Designing a Small Helical Binder for a Bacteroides DUF3168 Protein

A tyrosine on a beta strand marks this site on the DUF3168 domain-containing protein from Bacteroides, where greasy, acidic and polar side chains share one surface. The binder is a 66-residue miniprotein with two helices. All structures and changes in binding described here are computed predictions, not measurements.

Target sequence: MKYSDYAIMNDMRATLLADGRIKDLIGEKISPIIIPGETEGDAVYYGSYGLKSEHTKHGIYSYSMHVAYSVVSDDCDRMNEIAWLIVEALSGEFETPHIRVSVEDKDEMSQDGKFIKSIDFLVTW

Starting binder sequence: EEEEEEEEEEEEEEEEELEEIEKALRKSYRRAEMQYLLNNDPETKEELMEILKVLRFLIYILERLR

Modelled complex:
């Protein structure tokens, strides 16, 4: 039985919330981007896209999706530190459920003294 | 036989073009999303949200073509 994309998204957020280094920097300000909110202070936003499935004639399924995590800060160094901690915390293979998370792309921009870095993870299971 | 090989090459080129277009649309979507998160002006956020809706729709259509 395969786990849902929603359950995996919840597990990824929970992993970040359990990381003491990330908690010290951002607290619990890790929110889905589809929920409107203000971007005051340091915050992390996430969303997913591109859910795909593969089928075999043996009935075995695999899934993949992209999960983007975006870090917003008014301090470039803090933005970069939080972003790296997210990469470090989420990248790898996990056992329950078995999923593989890897960085596929990253991008950054700034405007009016605010900085954002977006990290695109490819998640397969 | 020659016609069939040309048709297969055209299909491969078309699929590669669709893949490149999808990558460009997703890149544009992500950058607009980043701009949305950076901006605090309600009018700018509303305009960016409309752009995101259009890009999401185009990506949705492209996914169905592939």

Each round alters the reference, meaning the best design so far, and is compared with it. Substitutions are always in the binder.

Q: What does N39H, in the loop after the first helix, do to the starting design?

A: It is predicted to be tolerated. The binder's N39 hydrogen-bonds to target Q111, whereas histidine rests against that residue. The hydrogen bond therefore seems replaceable. The reference stays.

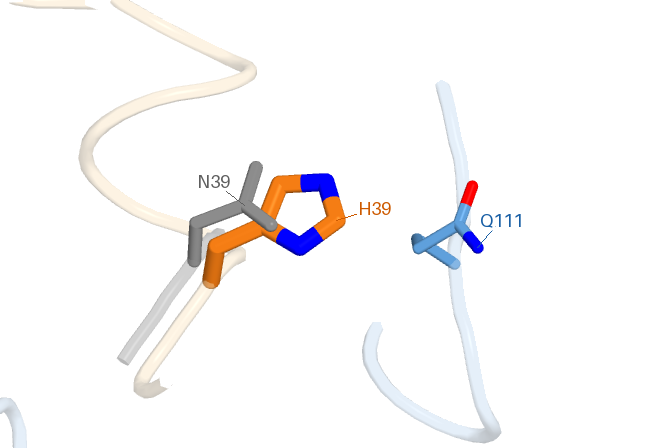
N39H beside target Q111, with the old side chain gray, the new one orange and target residues blue. In every panel, a dashed line is a polar contact in that particular model; the text counts only contacts that most of the models share.

Q: How do E33Y and M34L fare together in the first helix?

A: The modelled interface deteriorates. In the reference, binder E33 touches target I33, and binder M34 lies among target D107, E108, M109, I116 and S118. The variant cannot be placed reliably, so its contacts are unknown, and neither substitution can be singled out. Both are dropped.

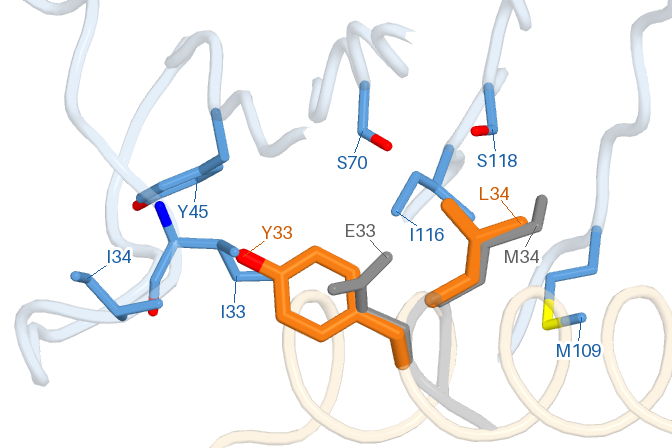
E33Y and M34L laid onto the earlier design's pose, near target I33, Y45, M109 and I116.

Q: What about M34Q alone?

A: This variant underperforms in silico and is set aside. Again the model finds no convincing placement. Glutamine has roughly methionine's reach but ends in a polar amide, which plausibly suits the patch around target M109 and I116 less well than a flexible, greasy chain.

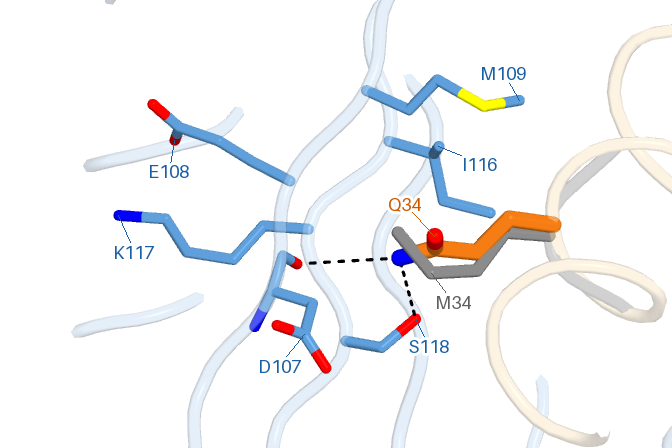
M34Q among target D107, E108, M109, I116 and S118.

Q: What follows from Q35K, one position along?

A: The modelled interface holds level, and the reference is unchanged. Both glutamine and lysine lean on target M109, probably through their hydrocarbon stems, so the tip may matter little.

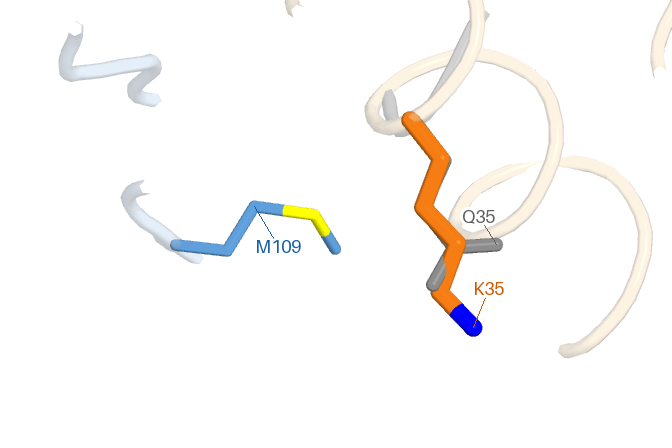
Q35K next to target M109.

Q: What happens with L37M in the first helix and R56M in the second?

A: The pair is predicted to be tolerated, without displacing the reference. Binder M37 keeps leucine's contacts with target I33, Y45 and I116 and also reaches S70, consistent with one flexible hydrophobic chain standing in for another. Binder R56 only grazes target Y49, and M56 has no lasting partner.

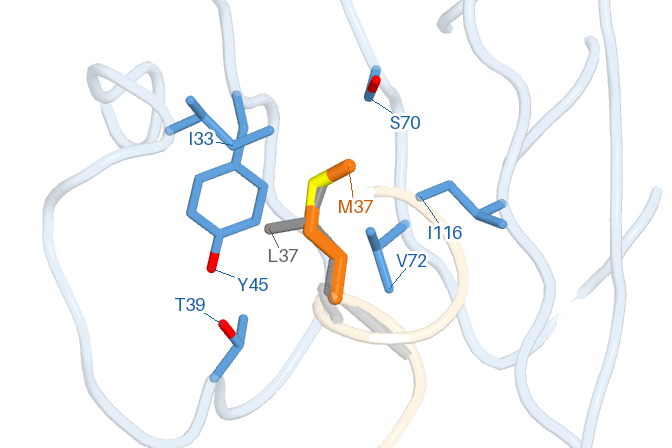
L37M with target I33, Y45, S70 and I116.

Q: How does L38Y, at the end of the first helix, compare?

A: It is less likely to bind, by the model, and is discarded. Leucine nestles against target M109, S110, K114, F115 and I116, with a backbone hydrogen bond to K114. Tyrosine instead contacts target Y45, V72 and K114, hydrogen-bonding to Y45. The binder shifts, and its M34 loses touch with target D107 and E108. The ring may be too bulky for leucine's place.

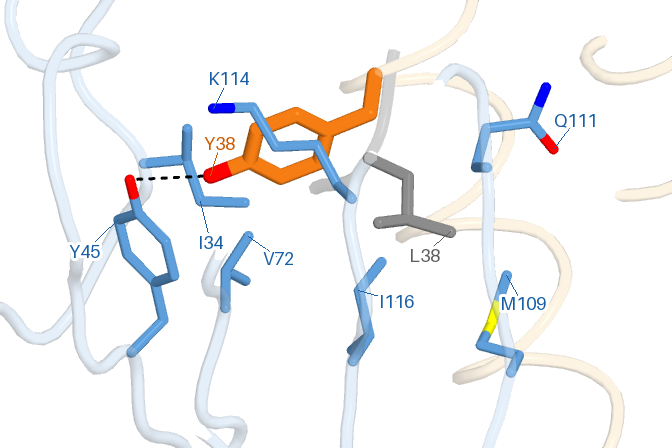
L38Y amid target Y45, V72, M109, K114 and I116.

Q: And L37F, its neighbor?

A: The substitution is predicted to be damaging, so leucine stays. Phenylalanine touches the same target I33, Y45 and I116 and adds a backbone hydrogen bond to K114, so the contacts do not explain the result. Given the earlier methionine variant, a rigid ring may fit less comfortably than a pliable chain.

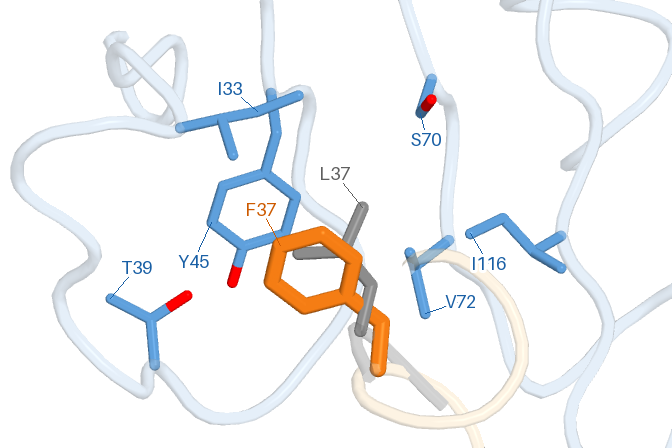
L37F facing target I33, Y45 and I116.

Q: What does L38Q do?

A: It underperforms in silico and is not kept. Leucine's seat against target M109 and I116 gives way to a complex too uncertain to interpret. Alongside the tyrosine result, this suggests that binder position 38 prefers a nonpolar side chain of moderate size.

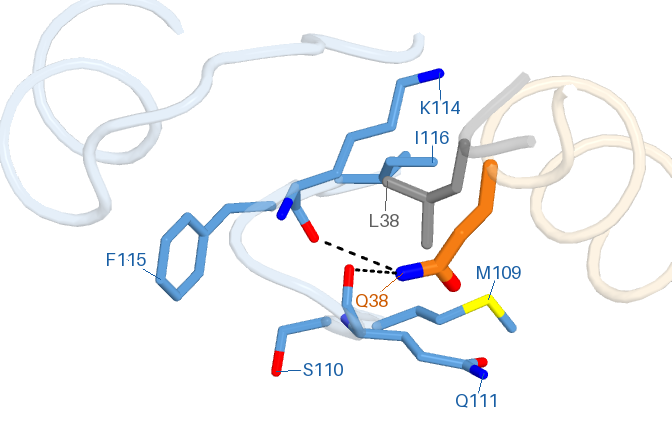
L38Q near target M109, S110, K114, F115 and I116.

Q: What comes of combining E33V in the first helix with R64N in the second?

A: The modelled interface improves, and this becomes the reference. Binder V33 meets target I33 as glutamate did, but without bringing a charge to a greasy residue. Binder N64 brushes target L51, where arginine had no regular partner. Elsewhere, binder R26 gains contact with target H66, and binder Y29 and R30 with target Y49, while the hydrogen bond from binder N39 to target Q111 disappears. The credit cannot be divided between the substitutions.

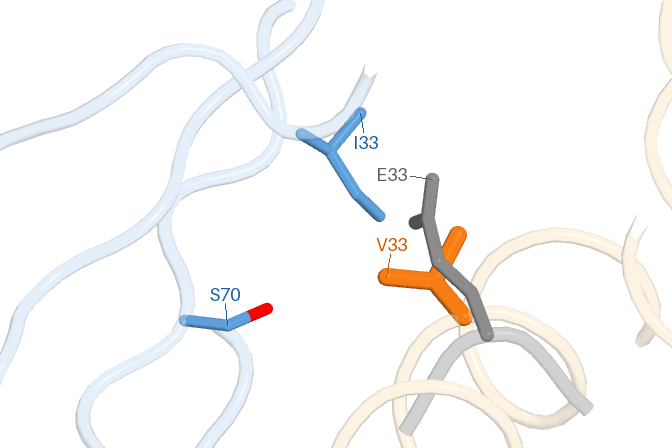
E33V with target I33 and S70.

Q: How does this reference respond to Y36I in the first helix?

A: The variant is less likely to bind, by the model, so tyrosine remains. Binder Y36 lies against target I33, which the shorter isoleucine apparently cannot reach consistently. Binder E63 also loses a hydrogen bond to the backbone of target L51, and small gains elsewhere do not compensate.

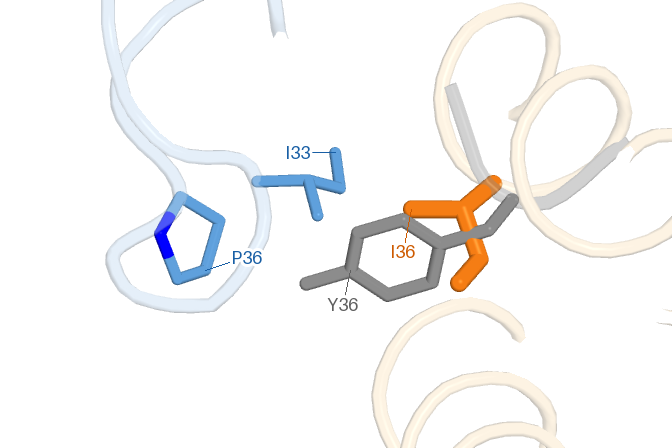
Y36I near target I33 and P36.

Q: What is the effect of E63R, late in the second helix?

A: It is predicted to be advantageous and is carried forward as the reference. Glutamate hydrogen-bonds to the backbone of target L51 and touches K52. Arginine hydrogen-bonds to the backbone of target G50 and to S64 and H66, while lying along G50, K52 and H66. Its long stem and branched, hydrogen-donating tip seem well matched to this polar corner. Binder R26 also gains a salt bridge to target D120, though binder R30 lets go of target Y49.

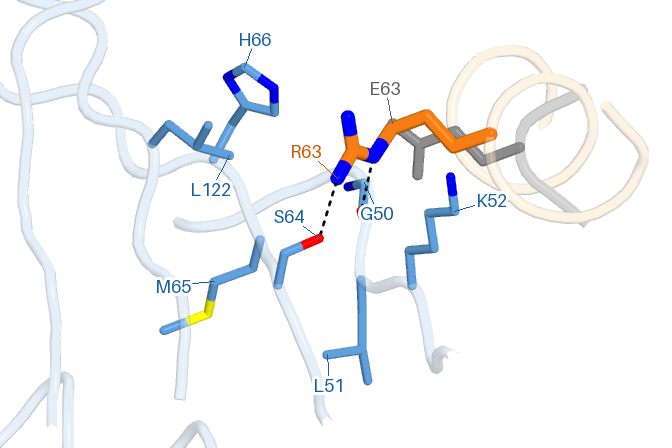
E63R among target G50, L51, K52, S64 and H66.

Q: Does M49R, earlier in that helix, alter the prediction?

A: The variant performs about equally in silico, and the reference stands. Binder M49 has no persistent target contact, and arginine merely skims target I34. Binder R30 regains a hydrogen bond to target Y49, with no evident benefit.

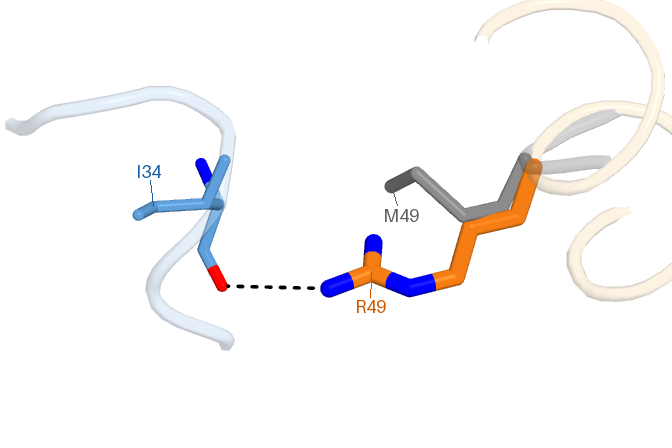
M49R near target I34.

Q: What happens when R31A in the first helix joins L52E in the second?

A: The modelled interface deteriorates sharply, and both are rejected. Binder R31 forms a salt bridge with target D107 and covers M109; alanine loses the bridge and hardly reaches M109. Binder L52 lightly touches target I33, while glutamate finds no stable partner. The binder shifts, and its R63 loses contacts with target K52 and S64. The missing arginine is a plausible cause, but the new charge could also disturb helix packing.

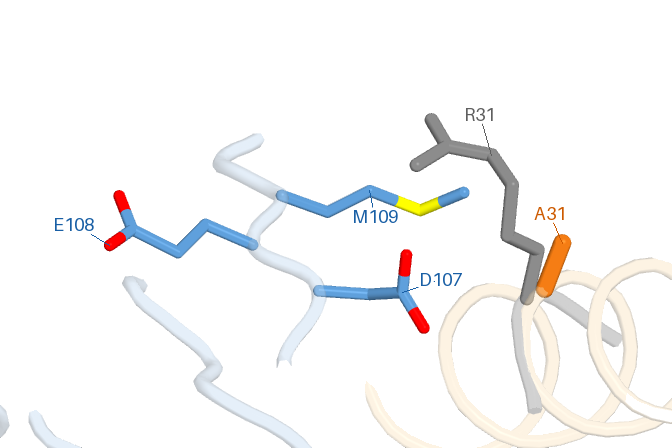
R31A beside target D107, E108 and M109.

Q: How do N39V in the loop and R56Q in the second helix fare?

A: Together they are predicted to be damaging, and neither is retained. Valine gives up asparagine's faint contact with target Q111, while binder Q56 preserves arginine's hydrogen bond to the backbone of target S48. These small differences leave the decline unexplained.

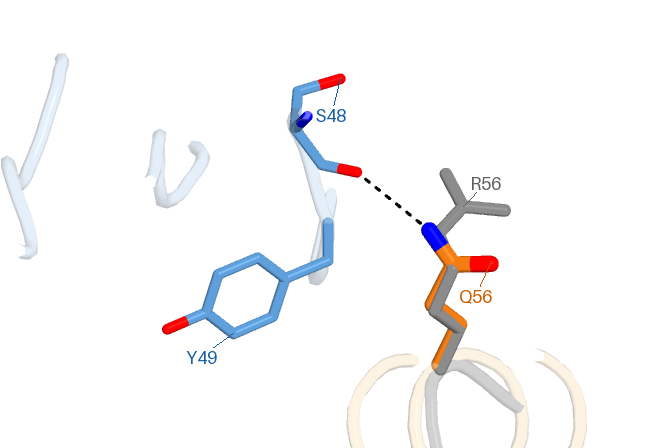
R56Q with target S48 and Y49.

Q: What about R26K with Y29F, both in the first helix?

A: The pair underperforms in silico, leaving the reference in place. Lysine keeps arginine's contacts with target Y49 and H66, but its salt bridge goes to target E104 instead of D120. Phenylalanine still meets target Y49. Losing the link to D120 may matter, although the missing tyrosine hydroxyl cannot be excluded.

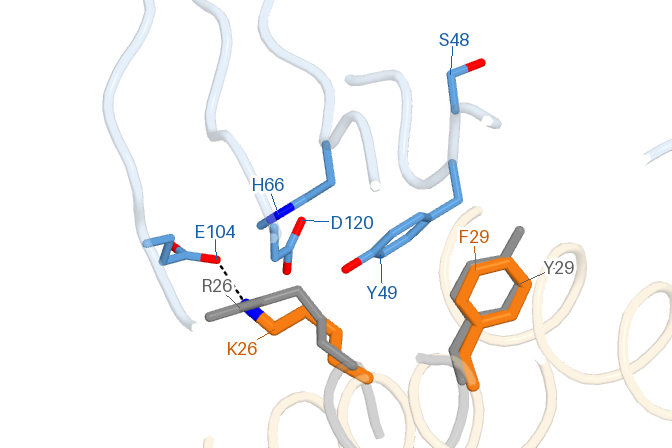
R26K and Y29F near target Y49, H66, E104 and D120.

Q: What results from R30L in the first helix plus N64R in the second?

A: The combination is predicted to be tolerated but is not adopted. Binder R30 forms salt bridges with target D105, D107 and D120, whereas leucine only touches D120. Binder R64 loses asparagine's contact with target K52 and its hydrogen bond to the backbone of L51. A new salt bridge from binder K27 to target D105 may partly compensate. Even a well-connected residue can prove replaceable in the model.

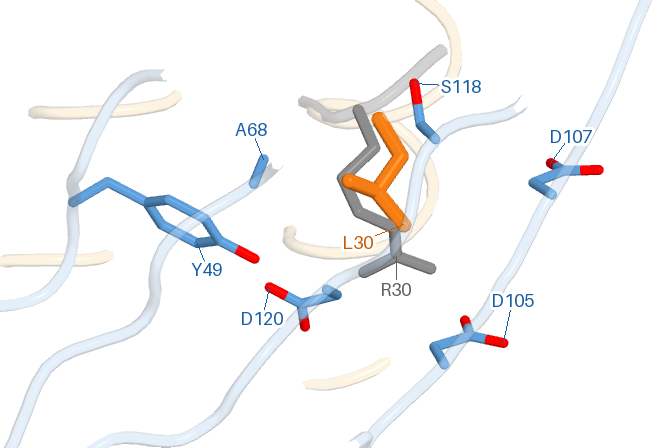
R30L facing target A68, D105, D107 and D120.

Q: How does R26Y do alone?

A: It is far less likely to bind, by the model, and arginine stays. Tyrosine still contacts target Y49 and H66, but an uncharged hydrogen bond to D120 replaces the salt bridge. Binder K27 loses its bridge to target D107, and binder R56 and I59 lose their holds on target S48 and Y49, respectively. With the lysine variant, this suggests that position 26 benefits from a positive charge placed at target D120.

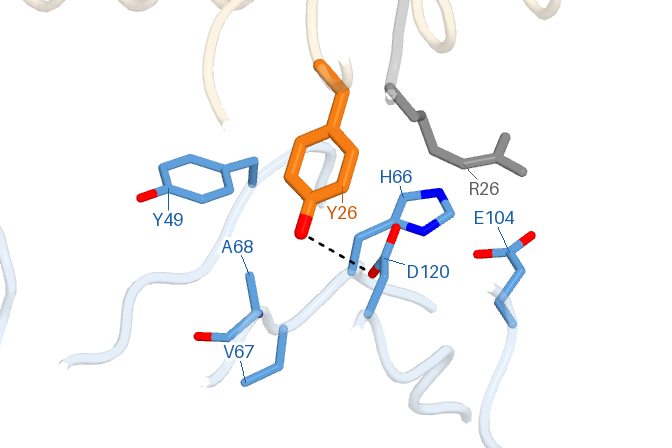
R26Y with target Y49, H66, E104 and D120.

Q: What do E22D and K27R do in the first helix?

A: The modelled interface deteriorates, so the reference remains. Aspartate loses glutamate's glancing contact with target H66, and binder R27 keeps lysine's salt bridge to target D107. Binder R26 picks up a bridge to target E104. Nothing in these contacts clearly accounts for the loss.

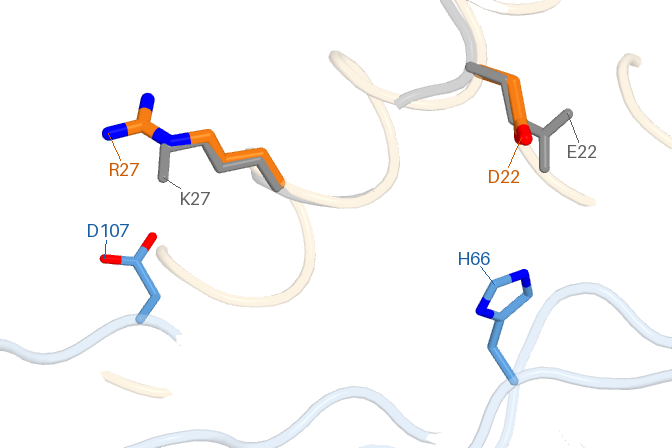
E22D and K27R near target H66 and D107.

Q: What is the outcome of Y29F in the first helix with R63Y in the second?

A: The pair is predicted to be severely damaging and is dropped. Binder F29 still rests on target Y49. Binder Y63 touches target G50 and K52 but lacks arginine's hydrogen bonds to G50, S64 and H66, and binder R26 loses its bridge to target D120. The lost arginine network is the likelier cause, though Y29F is never tested alone.

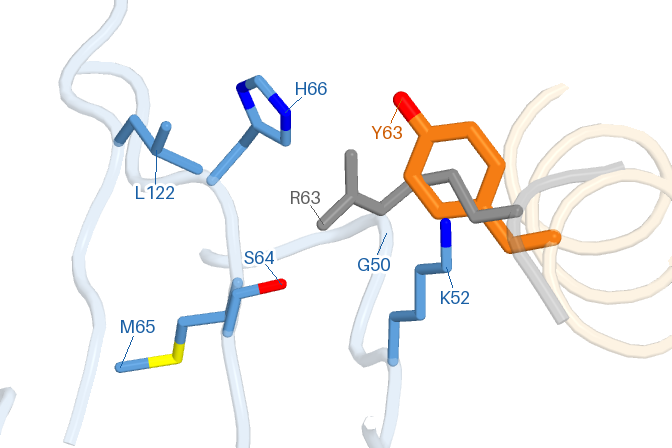
R63Y among target G50, K52, S64 and H66.

The best design overall carries E33V, E63R and R64N. It greatly outperforms the starting binder in silico, and its interface is predicted with confidence.

Final binder sequence: EEEEEEEEEEEEEEEEELEEIEKALRKSYRRAVMQYLLNNDPETKEELMEILKVLRFLIYILRNLR

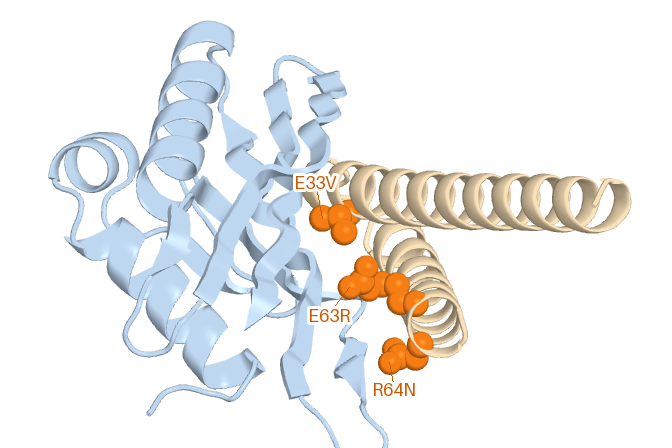
The whole final complex, with the target pale blue, the binder pale orange and side chains that differ from the start as orange spheres.

The predictions favor a greasy core against target I33, Y45, M109 and I116: methionine at binder position 34, leucine or perhaps methionine at 37, and leucine at 38, flanked by V33 and Y36. They disfavor glutamine at 34 or 38, aromatic rings at 37 or 38, and isoleucine at 36.

Beside that core, the model favors positive side chains facing the target's aspartates, especially binder R26 at target D120 and probably binder R31 at target D107, while binder R30 appears more negotiable. On the second helix, it favors arginine at 63, hydrogen-bonding to target G50, S64 and H66. Binder positions 35 and 49 accept the substitutions tried, whereas tyrosine at 26, and probably at 63, is best avoided.